# Design review: an antibody Fv against a Penicillium cyanovirin-N domain-containing protein

Target, a cyanovirin-N domain-containing protein from Penicillium: MRLNLPLVLGMATSASALWSVTYYTASDCSGAGKEIGGFEAGCQALETGTKSVMVSTDSGNNITLSTGINCNSPYEDPIPSEVTGRCVNAAIRSFLSY

Starting Fv, numbered sequentially along each chain: VH: QVQLQESGPGLVKPSETLSLTCTVSGFSVSKSAWHWVRQAPGKGLEWLGVIIPNGKKFYNTPFTSRLTISVDTSKNQFSLKLSSVTAADTAVYYCAREYSGALDHWGQGTLVTVSS VL: EIVLTQSPDFQSVTPKEKVTITCRASQSVSYNLHWYQQKPDQSPKLLIKHADELESGIPSRFSGSGSGTDFTLTINSLEAEDAATYYCQQMKTPPVTFGQGTKLEIK

Backbone model:
Amino acid sequence: MRLNLPLVLGMATSASALWSVTYYTASDCSGAGKEIGGFEAGCQALETGTKSVMVSTDSGNNITLSTGINCNSPYEDPIPSEVTGRCVNAAIRSFLSY
Amino acid sequence: QVQLQESGPGLVKPSETLSLTCTVSGFSVSKSAWHWVRQAPGKGLEWLGVIIPNGKKFYNTPFTSRLTISVDTSKNQFSLKLSSVTAADTAVYYCAREYSGALDHWGQGTLVTVSS
Amino acid sequence: EIVLTQSPDFQSVTPKEKVTITCRASQSVSYNLHWYQQKPDQSPKLLIKHADELESGIPSRFSGSGSGTDFTLTINSLEAEDAATYYCQQMKTPPVTFGQGTKLEIK
């Protein structure tokens, strides 16, 4: 009988905010991006002038990006949880985190 | 137009439970994350915890065994219970709304004194 | 836990002066750094979100800069009503933490 129990001593998984979004004023998620995050589920606003957005949902939340304010005009189908670093080329004005 | 108002007893005896309610108007309590923050007299701000719409809660480490945050959607309220209080829990208690990752609306605060 | 250290703890300032307050995080918080103003006997009020975004209704003499670990709040021409305590706050990693505060007084 082989019991391979890896011994992970002193390792703790850091808690993160429930969602993370990086927005850019250039296309293709290029140049300096601004990463923000939080605990709030629901509709979040982005700065005017956003041209692309890098989305990471490894905090366990789904995200729907919208080109309108107040999560109006969804840009595409929801991005599910566990997606690592996806760049979206659109003038996103808001997003729904749930 | 979004307004938050803390309410509850201003005096609590040691070892008892501090219980506060935040009443939200102009916004649905089910549509945001809600924080409790306190401030001991003459001291800085101390984060207590947050509840989010899916019912998940995160508590600051010193309070994990004593703190309960809950939501009552029918009354558009969220609440704090802090058990086994001591004089060190004397503070002004604030409720706050999270929006876009920041705390954009705060209640006016309520002083709770823990004294015999 | 991410520790936020503000500097200075206290500053006595003359109206019309430029005031700079710094906040240093013990590890990167990216842009998840917010600034609040608290006047005596009042609740905190959000001034700056995401390091450098001025909140609606806040006078343009306030500005924020920085990312990662080093952040600055600037008041470009101090007014008497700016006498308050200022806090930075990070939302990157629980527990949510605040700086110890910077108290500004008017000379």
């Amino acid at each position: 009988m082989r019991l391979n129990l890896p011994l992970v001593l002193g390792m703790a998984t850091s808690a993160s905010a429930l969602w993370s979004v990086t927005y850019y004023t250039a296309s293709d998620c290029s140049g300096a991006g601004k990463e923000i995050g939080g605990f709030e589920a629901g509709c979040q606003a982005l700065e005017t002038g956003t041209k692309s957005v890098m989305v990471s949902t490894d905090s366990g939340n789904n995200i729907t990006l919208s080109t309108g304010i107040n999560c109006n005009s969804p840009y595409e189908d929801p991005i599910p949880s566990e997606v690592t670093g996806r760049c979206v080329n659109a003038a996103i004005r808001s997003f729904l985190s749930y | 137009q979004v307004q938050l108002q803390e309410s509850g007893p201003g005096l609590v005896k040691p070892s008892e439970t501090l219980s506060l309610t935040c009443t939200v108007s102009g916004f649905s309590v089910s549509k945001s994350a809600w924080h409790w923050v306190r401030q001991a007299p003459g001291k800085g701000l101390e984060w207590l915890g947050v509840i989010i719409p899916n019912g998940k809660k995160f508590y600051n480490t010193p309070f994990t065994s004593r703190l309960t945050i809950s939501v009552d959607t029918s009354k558009n309220q969220f609440s704090l219970k802090l058990s086994s209080v001591t004089a060190a829990d004397t503070a002004v208690y604030y409720c706050a709304r999270e929006y876009s990752g920041a705390l954009d609306h705060w209640g006016q605060g309520t002083l709770v004194t823990v004294s015999s | 836990e991410i520790v936020l250290t503000q500097s200075p703890d206290f500053q006595s300032v003359t109206p019309k002066e430029k005031v700079t307050i710094t906040c240093r995080a013990s590890q990167s918080v990216s842009y998840n750094l917010h600034w609040y103003q608290q006047k005596p006997d009042q609740s905190p009020k959000l001034l700056i979100k995401h390091a450098d975004e001025l909140e609606s209704g806040i006078p343009s003499r306030f500005s924020g800069s920085g990312s990662g670990t080093d952040f600055t709040l600037t008041i470009n021409s101090l007014e008497a009503e700016d006498a308050a305590t200022y806090y930075c706050q990070q939302m990157k990693t629980p527990p949510v933490t605040f700086g110890q505060g910077t108290k500004l007084e008017i000379k």

Every structure and every effect on binding was a computational prediction, not a measurement.

## The CDR3 loops and heavy CDR1

Trial 1 made heavy p.Gly101Leu. Seemingly, its predicted affinity was lower than that of the starting design, which remained the incumbent. The glycine had grazed target Gly37, Glu40 and Gln44, whereas the leucine variant could not be placed reliably. There may have been too little room for a side chain.

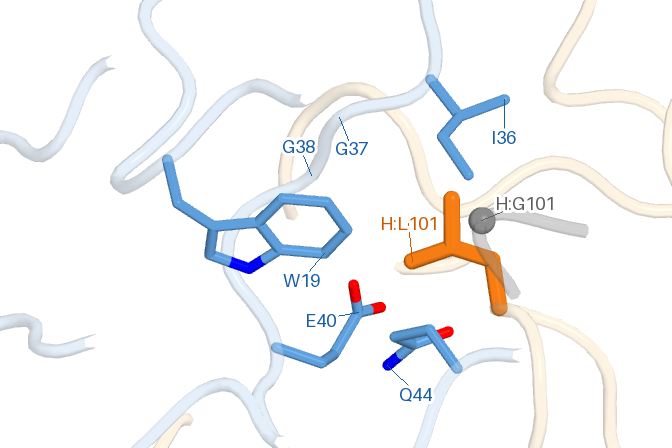
Heavy p.Gly101Leu, old residue gray and new orange, with target Gly37, Glu40 and Gln44 in blue. The close-ups each come from a single predicted structure, whose polar contacts are dashed; the text follows the consensus of the predictions, so the two can differ.

Trial 2 made light p.Lys92Leu. All told, the variant was predicted to bind more weakly and was dropped. The CDR3 lysine had formed a salt bridge with target Glu35 and a backbone hydrogen bond with target Ala17. The variant's pose was uncertain, but losing the charge pair was a plausible cost.

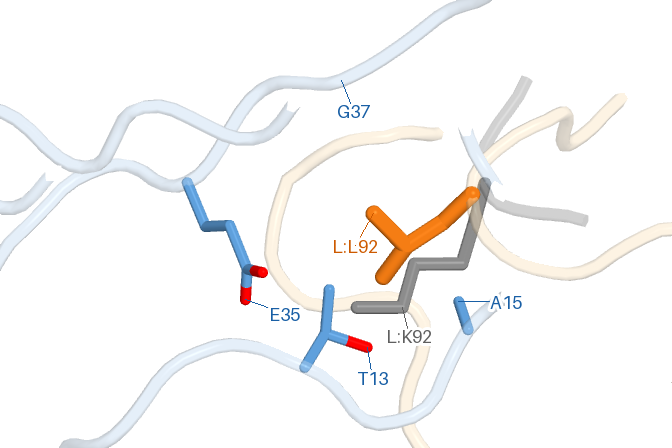
Light p.Lys92Leu with target Ala15, Glu35 and Gly37.

Trial 3 made heavy p.Ala33Arg. The computed binding verdict: worsened, so alanine stayed. This CDR1 residue had rested against target Phe39, and no dependable pose emerged with arginine. A long, charged side chain probably fitted poorly beside that ring.

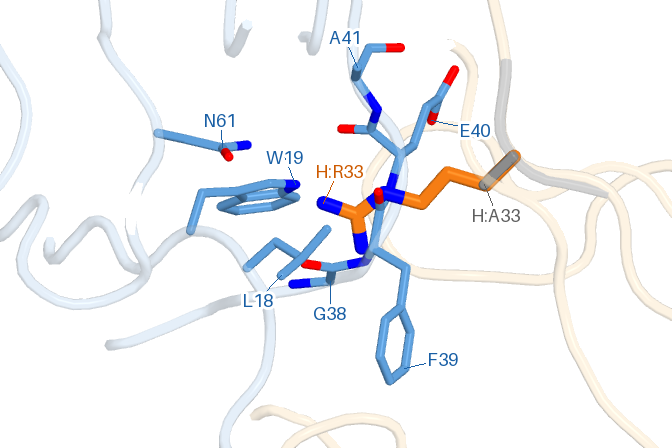
Heavy p.Ala33Arg, laid onto the earlier pose, with target Phe39, Glu40 and Ala41.

Trial 4 made heavy p.Glu98Gln. Modelled affinity appeared lower than the incumbent's, and glutamate stayed. It had lain against target Phe39 and Glu40 and hydrogen-bonded to their backbone, despite sharing the latter's charge. The glutamine complex was unreliable; perhaps the carboxylate's hydrogen bonds outweighed its repulsion.

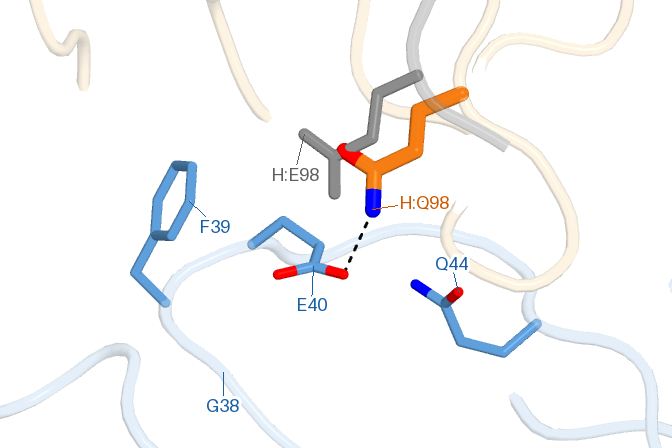
Heavy p.Glu98Gln with target Gly38, Phe39, Glu40 and Gln44.

## Light CDR1 and heavy CDR2

Trial 5 made light p.Tyr31Thr. Overall, the variant was expected to bind more weakly and was set aside. Tyrosine had leaned on target Lys34. Small, polar threonine may have covered that lysine's carbon chain less well, though there was no trustworthy pose to confirm it.

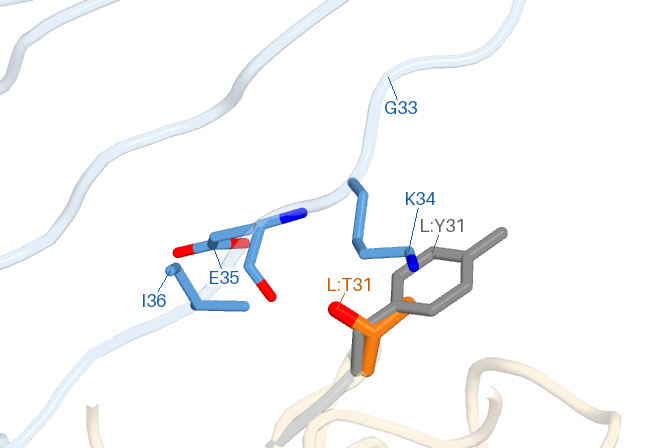
Light p.Tyr31Thr, laid onto the earlier pose, with target Lys34 and Glu35.

Trial 6 made heavy p.Pro53Arg. The predicted binding verdict: greatly improved, making this the incumbent. Proline had touched target Ala41. Arginine instead lay against target Glu40 and Tyr98, formed a salt bridge with that glutamate and hydrogen-bonded to the backbone of target Ser97. Heavy Tyr99 and Ser100 also gained packing, although light Glu53 lost its salt bridge to target Lys34. The new positive charge likely suited a spot where target Glu40 had sat close to acidic heavy Glu98.

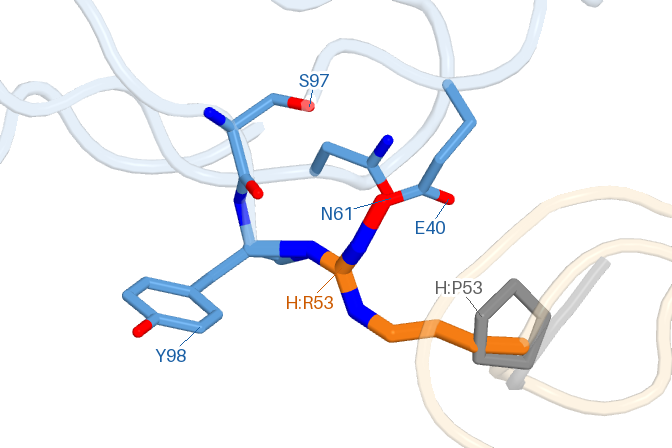
Heavy p.Pro53Arg, the old binder laid onto the new pose, with target Glu40, Ser97 and Tyr98.

Trial 7 made light p.Asn32Arg. Seemingly, computed affinity fell below the incumbent's, so asparagine stayed. Arginine kept contact with target Ile36 and added a salt bridge to target Glu35, but gave up asparagine's hydrogen bond to the backbone of target Gly37. The added charge pair apparently could not replace that short polar fit.

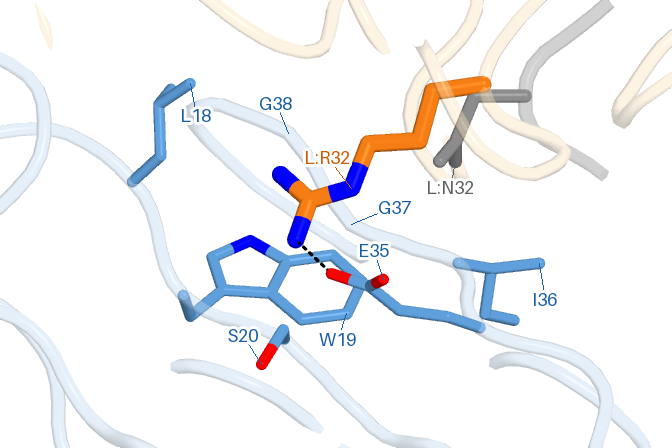
Light p.Asn32Arg with target Glu35, Ile36 and Gly37.

Trial 8 made heavy p.Arg53Ser. All told, predicted binding was weaker, and arginine was retained. Serine hydrogen-bonded to target Glu40, but the salt bridge and the contacts with target Ser97 and Tyr98 disappeared. This suggested that charge and reach mattered beyond polarity alone.

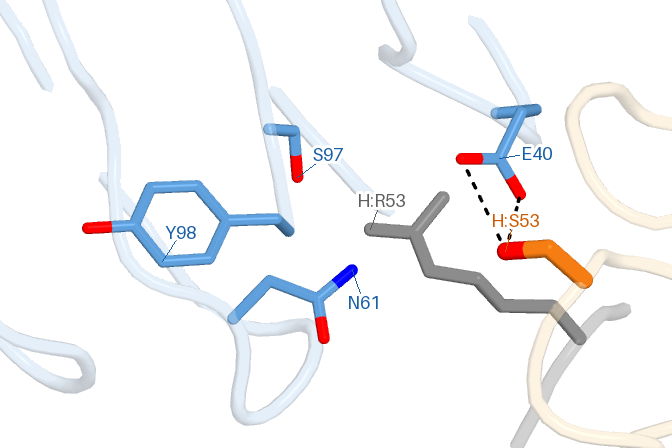
Heavy p.Arg53Ser with target Glu40, Ser97 and Tyr98.

## Light CDR1 and CDR2, and heavy CDR3

Trial 9 made light p.Glu53Gln. The modelled binding verdict: worsened, leaving the incumbent in place. The CDR2 glutamate had only brushed target Gln44, and glutamine only brushed target Glu47. These contacts did not explain the result.

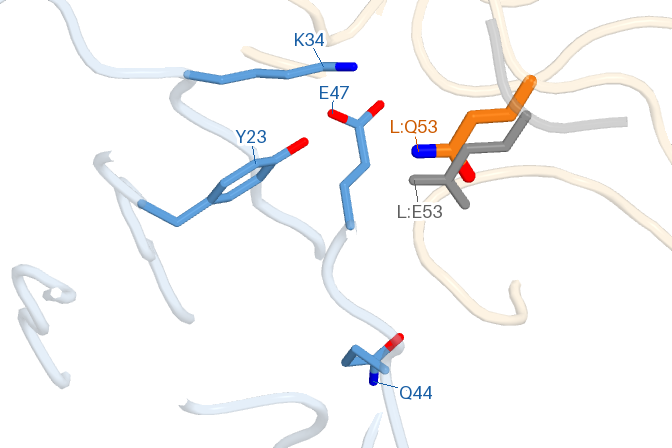
Light p.Glu53Gln with target Tyr23, Lys34, Gln44 and Glu47.

Trial 10 made heavy p.Tyr99Gly. Predicted affinity appeared far lower than the incumbent's, and the mutation was discarded. Tyrosine had covered target Gly42 and Cys43 and hydrogen-bonded to the latter's backbone; glycine scarcely reached target Ala41. Heavy Ser100 also lost its backbone bond to target Glu40. Lost surface and a more flexible CDR3 could both have contributed.

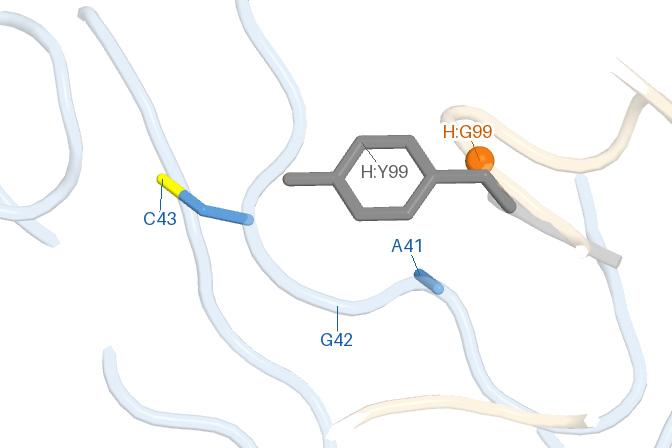
Heavy p.Tyr99Gly with target Ala41, Gly42 and Cys43.

Trial 11 made light p.Tyr31Val. On balance, the variant was predicted to bind about as well as the incumbent, which stood. Valine still rested on target Lys34, though without tyrosine's backbone bond to target Glu35. A nonpolar contact may have sufficed here, but threonine had been tried before heavy Arg53 was present, so the two were not directly comparable.

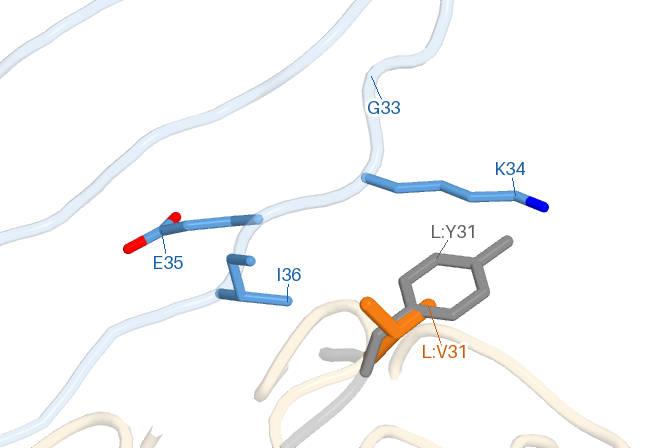
Light p.Tyr31Val with target Lys34, Glu35 and Ile36.

Trial 12 made light p.Asn32Asp. The computed binding verdict: greatly worsened, so asparagine remained. Aspartate preserved both the packing on target Ile36 and the bond to the backbone of target Gly37, so local contacts gave no explanation. A negative charge near target Glu35 may have been costly. Farther away, heavy Arg53 lost its salt bridge, and heavy Tyr99 and Ser100 lost hydrogen bonds to the target's backbone.

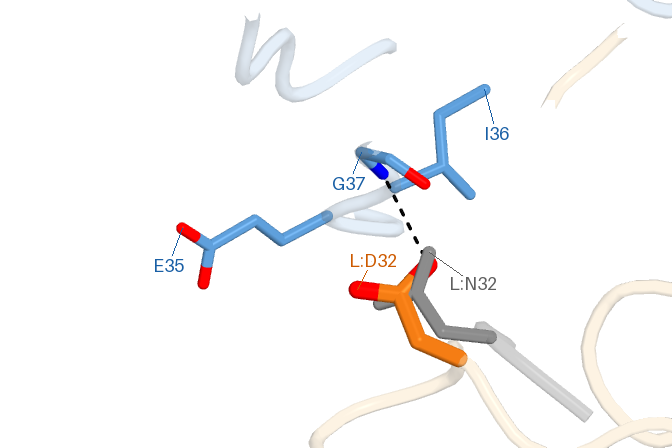
Light p.Asn32Asp with target Glu35, Ile36 and Gly37.

Trial 13 made light p.His50Asn. Seemingly, modelled affinity was far below the incumbent's, and histidine stayed. Both CDR2 residues touched target Ile36, but with asparagine, heavy Tyr99 lost contact with target Gly42, and heavy Ser100 lost its backbone bond to target Glu40 and its packing on target Gln44. The ring perhaps helped seat the heavy loop indirectly.

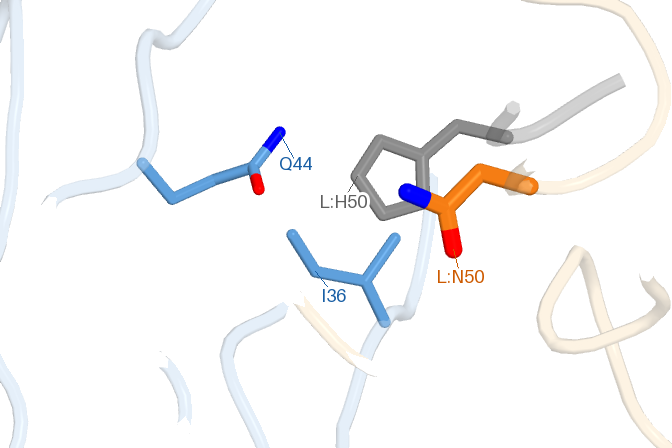
Light p.His50Asn with target Ile36 and Gln44.

Trial 14 made light p.Glu53Lys. All told, the variant was expected to bind more weakly and was not kept. Where glutamate had made little contact, lysine formed a salt bridge with target Glu47. It also approached the like charge of target Lys34, which lost its pairing with light Asp52. Together with the glutamine result, this suggested a preference for negative charge here.

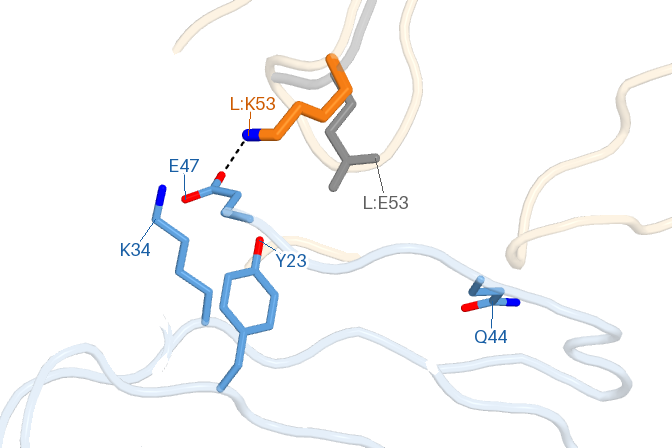
Light p.Glu53Lys with target Tyr23, Lys34, Gln44 and Glu47.

## The CDR3 loops around target Phe39 and Glu40

Trial 15 made heavy p.Ser100Asn. The predicted binding verdict: worsened, so serine stayed. Serine had shared a backbone hydrogen bond with target Glu40, and had both touched and hydrogen-bonded to target Gln44. Asparagine offered only a bond from its backbone to that glutamine, while heavy Arg53 lost its salt bridge. The larger side chain probably shifted the loop.

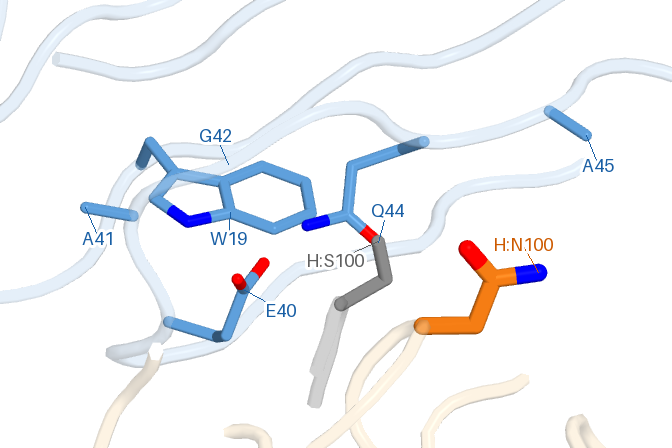
Heavy p.Ser100Asn with target Trp19, Glu40 and Gln44.

Trial 16 made light p.Met91Leu. Predicted affinity appeared higher, and the variant became the incumbent. Methionine had contacted target Phe39; leucine contacted both that ring and target Leu18. Heavy Ser100 also traded packing on target Gln44 for target Trp19. The branched, less flexible side chain seemed to fit this hydrophobic patch better.

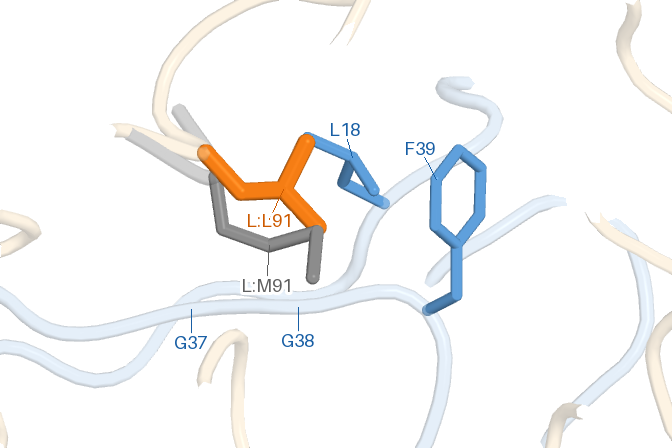
Light p.Met91Leu with target Leu18, Gly38 and Phe39.

## The whole interface

The best design carried heavy p.Pro53Arg + light p.Met91Leu. Its interface was modelled with confidence, and its predicted binding was far better than that of the starting design.

Final Fv: VH: QVQLQESGPGLVKPSETLSLTCTVSGFSVSKSAWHWVRQAPGKGLEWLGVIIRNGKKFYNTPFTSRLTISVDTSKNQFSLKLSSVTAADTAVYYCAREYSGALDHWGQGTLVTVSS VL: EIVLTQSPDFQSVTPKEKVTITCRASQSVSYNLHWYQQKPDQSPKLLIKHADELESGIPSRFSGSGSGTDFTLTINSLEAEDAATYYCQQLKTPPVTFGQGTKLEIK

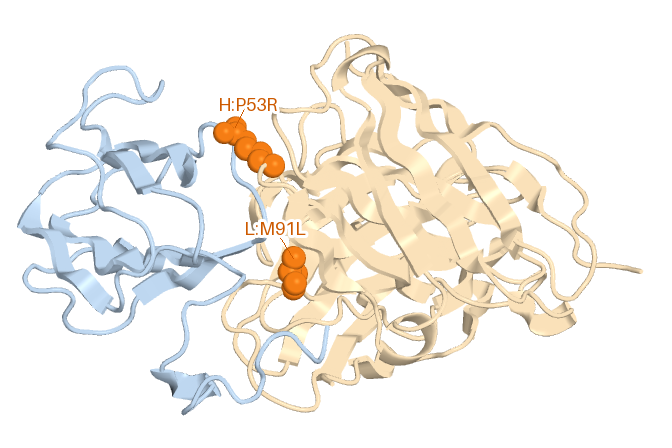
The final complex, target pale blue and binder pale orange, with the side chains from heavy p.Pro53Arg + light p.Met91Leu as orange spheres.

The predictions favored a long, positive side chain at heavy 53, reaching target Glu40 and Tyr98, and a branched hydrophobic one at light 91, against target Leu18 and Phe39. Heavy His35, Val50, Ile52 and Phe58 and light Pro94 also surrounded that phenylalanine, but were never varied.

Along target Phe39 to Gln44, they favored keeping acidic Glu98, aromatic Tyr99 and small Ala33, Ser100 and Gly101 in the heavy chain. On the side of target Lys34 to Gly37, they favored neutral Asn32, the His50 ring, acidic Glu53 and positive Lys92 in the light chain, while light 31 accepted tyrosine or valine.

The changes to avoid, with the largest predicted losses, were stripping the side chain from heavy Tyr99, making light Asn32 acidic and replacing light His50 with asparagine. Enlarging the small heavy residues was also disfavored, as were new salt bridges from light 32 or light 53 that came at the expense of existing bonds.